Flagellar FliJ protein from Ectothiorhodospiraceae, a component of the flagellar export machinery, offers a binder a helical surface crowded with charge. Acids and arginines sit close together, so a side chain that satisfies one may crowd another, and only a small aromatic and aliphatic patch offers relief. The binder is an antibody Fv. Nothing here has been measured at the bench: the structures and the effects of every change are a prediction model's output.

The target sequence (possibly one domain of the protein) is: MNRSARLQPVQRLAGDKADEAGRELAEARQKLDAQRQQLQQLMTFRQEYAQQLQDQNGGINAARLRDFNAFISRIDQAIQQQHKAVAEARRAVEAQRQDWLDAYSHSRAVDRVVDRFRDEEQRAADRREQLQLDELARRTYTNPLLGS

The starting design, heavy chain (HC) then light chain (LC), is: VH: EVQLQESGPSLVKPSQTLSLTCSVTGDSITSDSWSWIRKFPGNKLEYMGYISYRGSTTYHPSLKSRISITRDTSKNQYYLQLNSVTTEDTATYYCASRRGNVWGAGTTVTVSS VL: DIVLTQSPATLSVTPGDSVSLSCRASQSVKDGLHWYQQKSHESPRLLIKYAKTLMSGIPSRFSGSGSGTDFTLSINSVETEDFGMYFCQQRFSDIFTFGGGTKLEIK

Predicted starting complex, target first:
Amino acid sequence: MNRSARLQPVQRLAGDKADEAGRELAEARQKLDAQRQQLQQLMTFRQEYAQQLQDQNGGINAARLRDFNAFISRIDQAIQQQHKAVAEARRAVEAQRQDWLDAYSHSRAVDRVVDRFRDEEQRAADRREQLQLDELARRTYTNPLLGS
Amino acid sequence: EVQLQESGPSLVKPSQTLSLTCSVTGDSITSDSWSWIRKFPGNKLEYMGYISYRGSTTYHPSLKSRISITRDTSKNQYYLQLNSVTTEDTATYYCASRRGNVWGAGTTVTVSS
Amino acid sequence: DIVLTQSPATLSVTPGDSVSLSCRASQSVKDGLHWYQQKSHESPRLLIKYAKTLMSGIPSRFSGSGSGTDFTLSINSVETEDFGMYFCQQRFSDIFTFGGGTKLEIK
């Protein structure tokens, strides 16, 4: 078994690891997108709720204002926690992207080695075939007909 | 040498499920990874997804909610299932090795009422 | 998603001409670009893998160059059998994407 054939299992494994890293990167990006959407929804909700207080200006007593501020504070706490969730998801994407790039580069390096061995094996086979053809031509030229 | 052949219906009604089979000969489907690719009218190619030699799958994000790629190693076949089709799914469907060096002949599927 | 833009959309030539087809990626794909030929009523055929490596059985008049974002498929002295569609495909990201194609047609 030639060297290129012996490396095929290594090549498949390297390709498989790159494929797995790519799936993990895609999943990390989906999670980041979901966290960003939730943050945007919270920010929009806060803005709309704050607008309700402005629309009621002039009729608000101290108890209503206190309740409003307490609810806004709870929304702001949720927004702060969501910022942390987005930051964690972003770091996960970056870590997975680095893993992907490493796996891709490794897979390509293995591919190049396999291609090089295949080329060397083909050139060696071509040289052997050419030597056989040259030997046949030499025999035909030096002894084309032995009398008949 | 490895050969791929698609089979399945040529006409599917909207909202139904499109099911295609790829029969692989000349190699075991567990020794490689296998793709489904389609060509729309107008010559646009779309890579739909693949199933790896170990059986894991990866799908195009736009199709993820309605695509499934599976295989049967005893029959040496792998399959495409696309749910809830519309006329926009009308295309020629190809099975191919993930490396892109071996392709089936393609099967044209029309989605029409 | 990595977008591949092929130009020109159509290239009309006479047999014997030499041509270059362009594929430009929206972000670097390193060397992860394949070139396919598809003739009428046939399935795609892989011509060049990883930007520059000619597949076995493909005529030497075909060659590929480029890396990163700019890639070129060159055909030296086009023959009548070369007319058809040419697609680039990136294989750097998890889901491979294709360019829109270049139609090579007889003038």

Numbering runs sequentially along each chain. In the starting model, HC R54 forms a salt bridge with target D16, and HC R98 one with target D19. HC S56 hydrogen-bonds to target R23. On the light chain, D31 bridges target R108 and R112 and hydrogen-bonds to Y104, Y50 lies against R108, and F92 rests on L101 and Y104. This design is the first parent, the running best against which each change is judged.

## Step 1: LC D31T/S93G

Let's talk about LC D31T/S93G. It is predicted to hurt binding to the target, by a large margin, so the parent stays. D31, in CDR-L1, is the acid that answers target R108 and R112; S93, in CDR-L3, only grazes W100. The model cannot place the variant reliably, so its new contacts are unknown. A likely reason is that threonine carries no charge to offer the two arginines, though the glycine change came along with it.

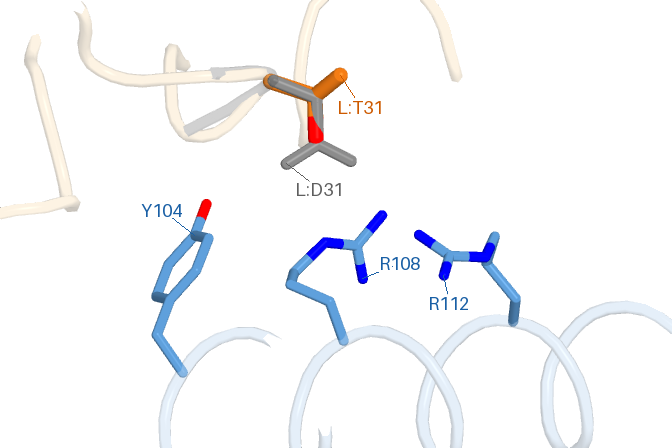
Close-up of LC D31T with target Y104, R108 and R112; the old side chain is gray, the new one orange and the target's residues blue. Each close-up shows one of several predicted models, with close polar atoms joined by dashes; the text follows the consensus of the predictions, so the two can differ.

## Step 2: HC R54H/LC Y50P

Following HC R54H/LC Y50P, the modelled binder–target complex shows severely impaired binding, and the parent is kept. HC R54, in CDR-H2, holds target D16 through a salt bridge, while LC Y50, in CDR-L2, lays its ring against target R108. The variant's own pose is too uncertain to read. Proline has no aromatic ring to cover R108, which may contribute, but the two changes cannot be separated.

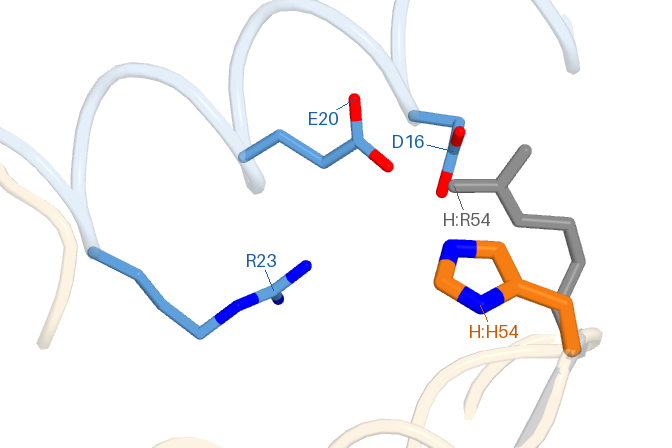
Close-up of HC R54H with target D16, E20 and R23.

## Step 3: HC Y50N/T58D/LC D31Y/Y50E

Variant HC Y50N/T58D/LC D31Y/Y50E on the binder; predicted affinity strongly decreased relative to the parent, which carries on unchanged. In the parent, HC Y50 brushes D19 and R23, HC T58 rests on R23, LC D31 pairs with R108 and R112, and LC Y50 covers R108. What replaces these contacts is unclear, since the model settles on no trustworthy arrangement. Tyrosine at LC 31 again removes the acid facing two arginines, a plausible part of the loss among four changes.

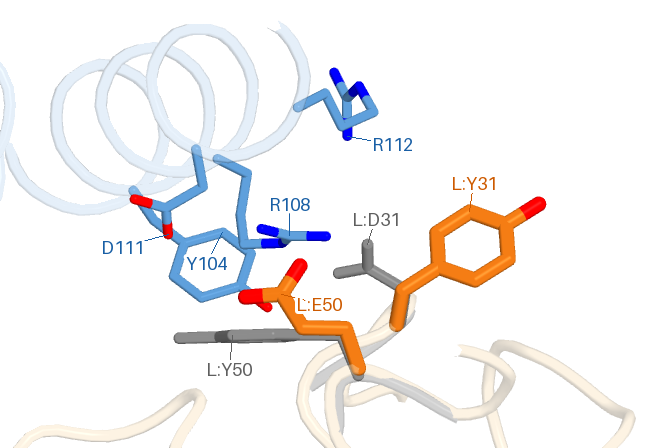
Close-up of LC D31Y and LC Y50E with target Y104, R108, D111 and R112.

## Step 4: HC Y50W/R54H/LC Y50E/R91E

Record for HC Y50W/R54H/LC Y50E/R91E. Predicted outcome: a large loss of affinity, with the parent retained. HC Y50 and LC R91 make only light contacts, with D19 and R23 and with Y104 respectively. HC R54 and LC Y50 do more, pairing with D16 and covering R108. Again the variant's placement is unreliable. Glutamate at LC 50 could in principle attract R108, so the old contacts alone don't explain the result, nor show which change matters most.

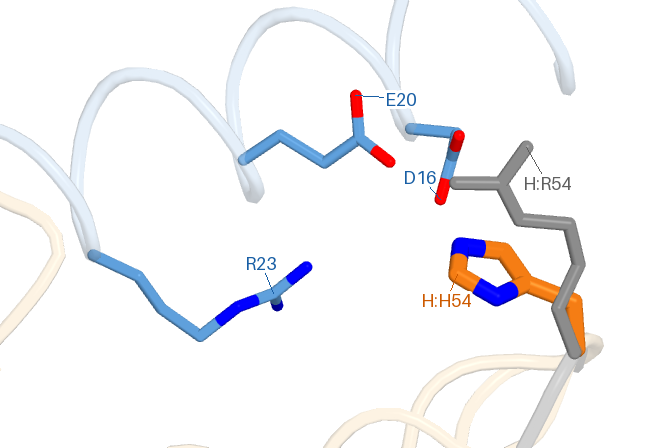
Close-up of HC R54H with target D16, E20 and R23.

## Step 5: HC S31Y/R99N/LC D31F/D94E

The binder with HC S31Y/R99N/LC D31F/D94E is predicted to underperform the parent by a wide margin, and is set aside. HC S31 and R99 lightly touch target R12 and Q11; LC D94 rests on G22 and LC D31 holds its arginines. The new contacts can't be read with confidence. Phenylalanine offers R108 and R112 no negative charge, which may be costly, while D94E at least keeps its acid. The four changes remain entangled.

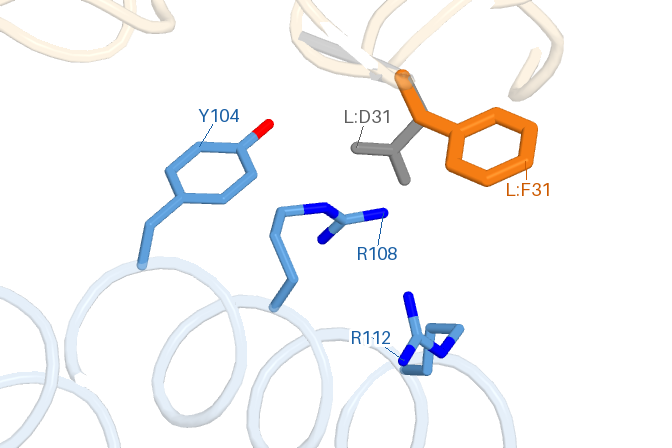
Close-up of LC D31F with target Y104, R108 and R112.

## Step 6: HC S31Y/LC S93D

The way I see it, HC S31Y/LC S93D is a predicted loss for binding, plain rather than drastic, and the parent remains. Both serines sit at the margins of the interface, HC S31 beside target R12 and LC S93 beside W100. The model gives no dependable view of either new side chain. Contacts this slight don't explain the loss, although tyrosine is much bulkier than serine, and aspartate brings a charge to an aromatic neighbor.

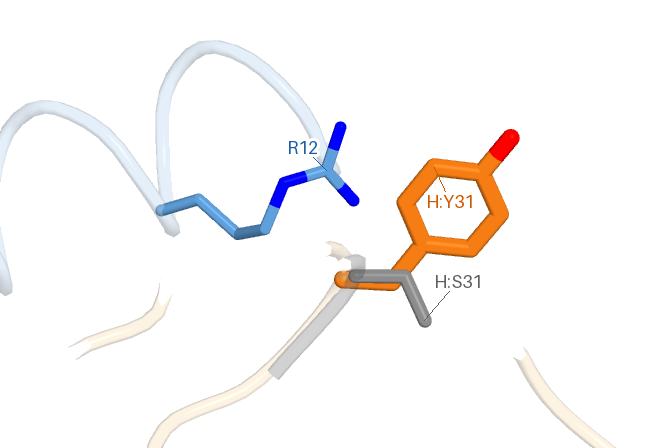
Close-up of HC S31Y with target R12.

## Step 7: HC S56I/LC S93I

Let's talk about HC S56I/LC S93I. It is predicted to help binding to the target, and this design becomes the new parent. HC S56 gives up its hydrogen bond to target R23, and I56 only skims that residue. LC I93, by contrast, settles against L25 and W100, where serine had made slight contact. Elsewhere, HC Y50 gains a hydrogen bond to D19, LC Y50 one to D111, and LC D94 a salt bridge with R29. LC D94 no longer lies against G22, nor LC K30 against Y104. The greasy side chain at LC 93 probably suits its nonpolar neighbors better than serine did.

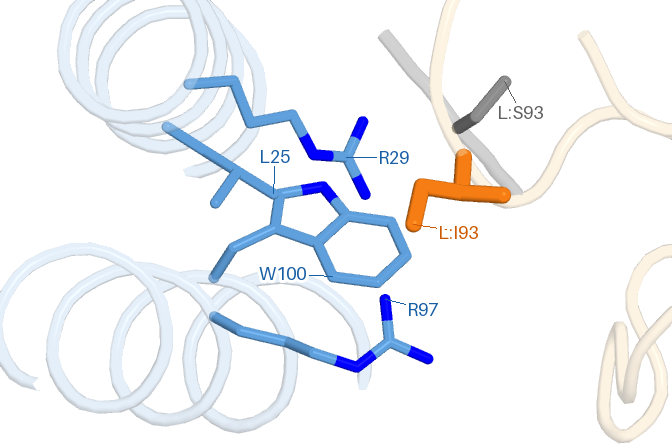
Close-up of LC S93I with target L25, R29, R97 and W100.

## Step 8: LC Y50R/D94Q

Following LC Y50R/D94Q, the modelled complex shows essentially unchanged binding, so the parent holds its place. Tyrosine at LC 50 covers R108 and hydrogen-bonds to D111. Arginine still lies along R108, despite the like charge, and forms salt bridges with D111 and D115. LC D94 loses its salt bridge with R29, and Q94 rests on D19 instead. The new acid pairings may offset the repulsion and the lost bridge.

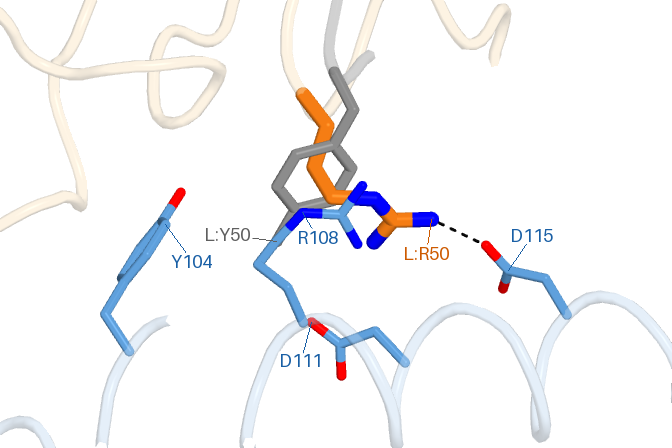
Close-up of LC Y50R with target Y104, R108, D111 and D115.

## Step 9: HC R54K/LC G32M

Variant HC R54K/LC G32M on the binder; predicted affinity greatly decreased relative to the parent, which is kept. HC R54 bridges target D16, and lysine would preserve the positive charge. LC G32 sits lightly beside Y104, in a spot where the parent has no side chain at all. The model offers no clear pose for the pair. Methionine's added bulk next to Y104 is one possible cause, but the lysine change is not tested alone.

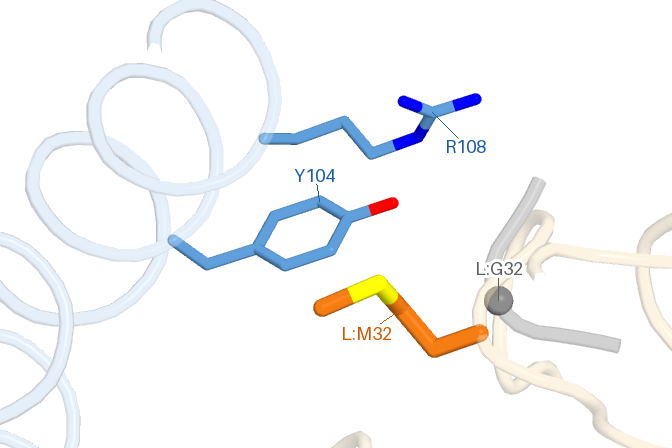
Close-up of LC G32M with target Y104 and R108.

## Step 10: LC Q27D/F92W

Record for LC Q27D/F92W. Predicted outcome: a loss of affinity, and the parent is unchanged. Position 27 has no steady target contact before or after. At LC 92, tryptophan touches the same three residues as phenylalanine: W100, L101 and Y104. The visible difference lies nearby, where LC D94 loses its salt bridge with target R29. The larger ring may disturb its surroundings while keeping its own contacts, though Q27D could also contribute.

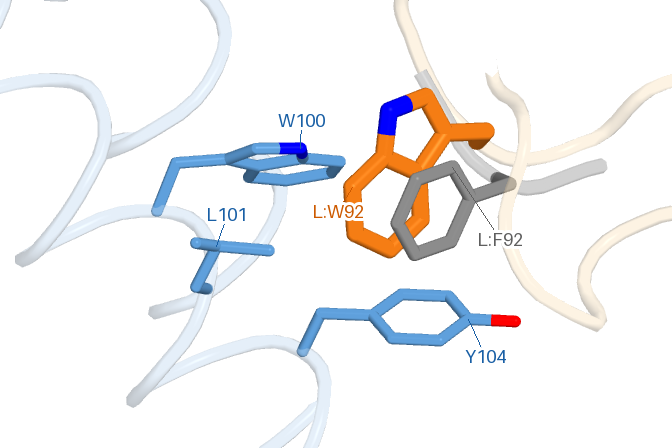
Close-up of LC F92W with target W100, L101 and Y104.

## Step 11: HC S33L/S52N/T58S/R98D

The binder with HC S33L/S52N/T58S/R98D is predicted to outbind the parent, and takes its place. HC N52 hydrogen-bonds to target E20, where serine had no steady contact. L33 grazes D19, and S58 stays as lightly placed near R23 as threonine was. R98D is the surprise: it trades a salt bridge with D19 for an acid close to that same acid. Nearby, HC R54 gains a salt bridge with E20, I56 rests on R23, and K64 hydrogen-bonds to Q30. Both Y50 residues lose hydrogen bonds, HC to D19 and LC to D111, and LC F92 leaves L101. The new polar contacts with E20 may outweigh these costs, but no single change can claim the gain.

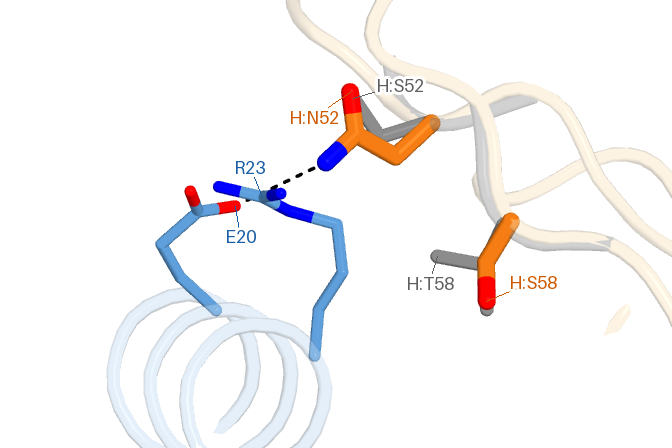
Close-up of HC T58S and HC S52N with target E20 and R23.

## Step 12: LC D31Y/Y50L/T53M/I93L

The way I see it, LC D31Y/Y50L/T53M/I93L is a large predicted loss for binding, and the parent stands. LC D31 pairs with R108 and hydrogen-bonds to Y104, Y50 covers R108, T53 slightly contacts D115, and I93 nestles against L25 and W100. The replacements' positions are too uncertain to interpret. Removing the acid at LC 31 leaves R108 without that partner, a likely contributor, though three other changes accompany it.

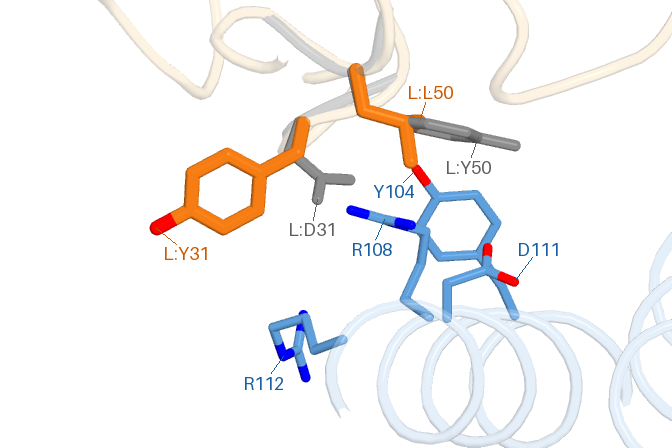
Close-up of LC D31Y and LC Y50L with target Y104, R108, D111 and R112.

## Step 13: HC T30S/LC T53I

Let's talk about HC T30S/LC T53I. It is predicted to hurt binding to the target, and the parent stays in place. HC T30 uses its backbone to hydrogen-bond to target R12; S30 has no steady contact. LC T53 lightly touches D115, whereas I53 lightly touches R108. LC D31 also stops resting against R108. Serine has the same kind of backbone as threonine, so the lost hydrogen bond suggests a shift in the loop rather than missing chemistry.

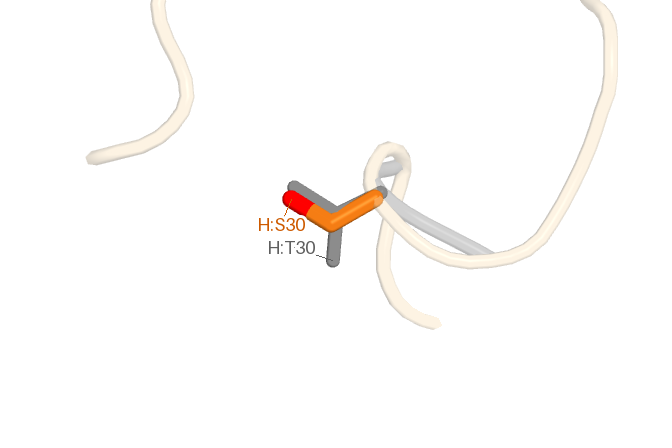
Close-up of HC T30S, with no target residue close enough to be drawn.

## Step 14: HC Y53D/LC Y50L/I93L/D94Q

Following HC Y53D/LC Y50L/I93L/D94Q, the modelled complex shows impaired binding, and the parent is retained. HC Y53 hydrogen-bonds to target D16; D53 instead bridges R12 while crowding D16 with like charge. LC L50 still covers R108, but L93 keeps L25 and loses W100. LC Q94 gains hydrogen bonds to D19, yet salt bridges from HC R54 to E20 and LC R91 to D19 disappear. Those lost charge pairs may outweigh the new contacts; the changes can't be ranked.

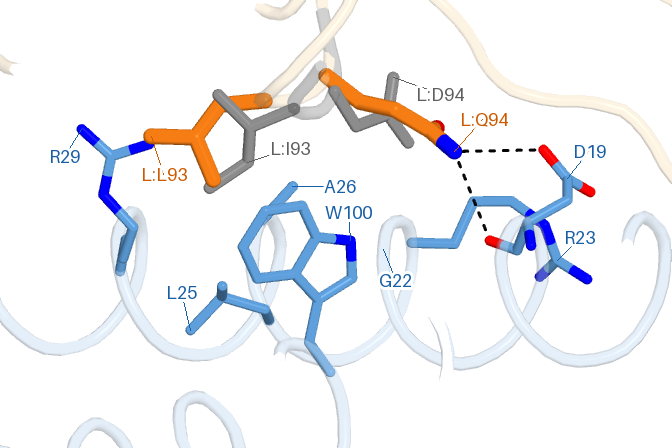
Close-up of LC D94Q and LC I93L with target D19, G22, R23, L25, A26, R29 and W100.

## Step 15: HC R54V/Y59F/LC K49R/Y50F

Variant HC R54V/Y59F/LC K49R/Y50F on the binder; predicted affinity about matched to the parent, which is not replaced. Valine at HC 54 drops the salt bridge with target E20 and finds no steady contact, and HC 59 has none with either ring. LC R49 no longer sits near the like-charged R118. LC F50 still covers R108, so the tyrosine hydroxyl is not needed for that contact. LC D31 regains a salt bridge with R112, which may help balance the one lost at HC 54.

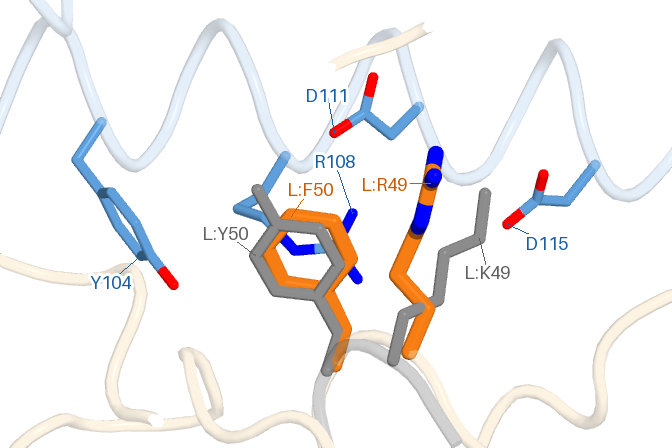
Close-up of LC Y50F and LC K49R with target Y104, R108, D111 and D115.

## Step 16: HC Y53S/LC D94W

Record for HC Y53S/LC D94W. Predicted outcome: a gain of affinity, making this the new parent. HC S53 keeps the hydrogen bond to target D16 and also touches R12. LC W94 lies against R23, where D94 had contacted both R23 and A26. HC N52 now reaches D16, I56 moves from R23 to E20, and LC D31 again bridges R112; HC K64 loses its hydrogen bond to Q30. Tryptophan's broad aromatic surface plausibly suits R23, but the two changes share the credit.

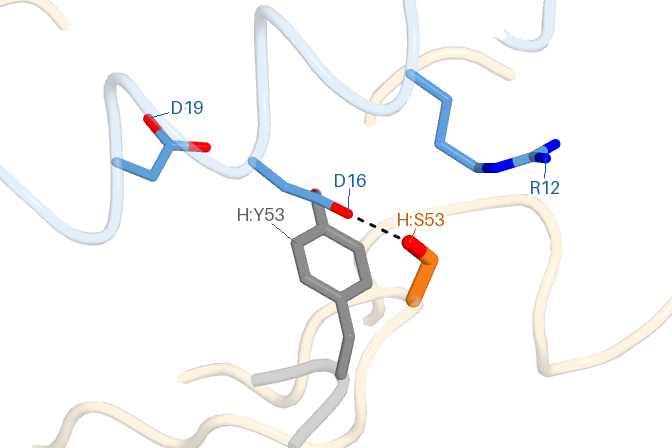
Close-up of HC Y53S with target R12, D16 and D19.

This last parent is the best design overall, predicted to bind far better than the starting one, with moderate confidence in its interface: VH: EVQLQESGPSLVKPSQTLSLTCSVTGDSITSDLWSWIRKFPGNKLEYMGYINSRGITSYHPSLKSRISITRDTSKNQYYLQLNSVTTEDTATYYCASDRGNVWGAGTTVTVSS VL: DIVLTQSPATLSVTPGDSVSLSCRASQSVKDGLHWYQQKSHESPRLLIKYAKTLMSGIPSRFSGSGSGTDFTLSINSVETEDFGMYFCQQRFIWIFTFGGGTKLEIK

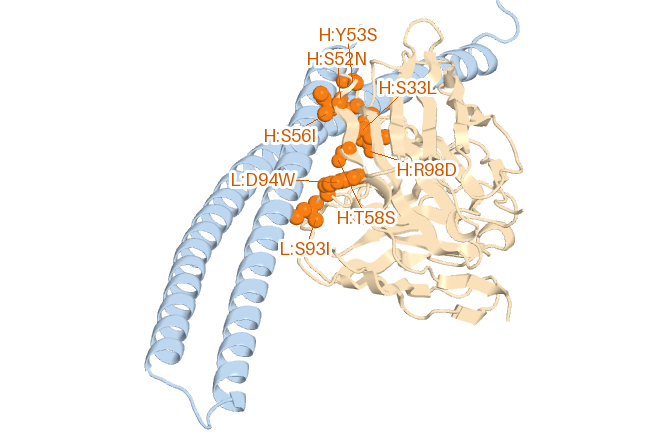
The whole final complex, with the target pale blue, the binder pale orange and the side chains that differ from the start shown as orange spheres.

## What this target wants from a binder

The predictions favor an acid at LC 31, facing target R108 and R112. Threonine, tyrosine and phenylalanine there all appear in heavily losing combinations, though never alone. Beside it, LC 50 seems to need a side chain that covers R108: phenylalanine and arginine are tolerated, while proline, glutamate and leucine occur only in losing sets. Leucine keeps the contact, so coverage alone is not enough to promise success.

At the nonpolar patch, the predictions favor phenylalanine at LC 92 and isoleucine at LC 93, with tryptophan at LC 94 against R23. Glycine, aspartate and leucine at LC 93 all accompany losses.

On the heavy chain, small polar side chains at 52 and 53 suit D16 and E20, whereas an acid at 53 risks crowding D16. An arginine at HC 54 can pair with these acids, but the valine result suggests it is not essential. HC R99 bridges D16 in the final model and is worth keeping. Bulk at HC 31 or LC 32 is best avoided, as is an acid at HC 58, although each was tried only in company. The aspartate at HC 98 remains a puzzle: it rides along with a gain despite sitting near D19, so it is better treated as tolerated than as a rule.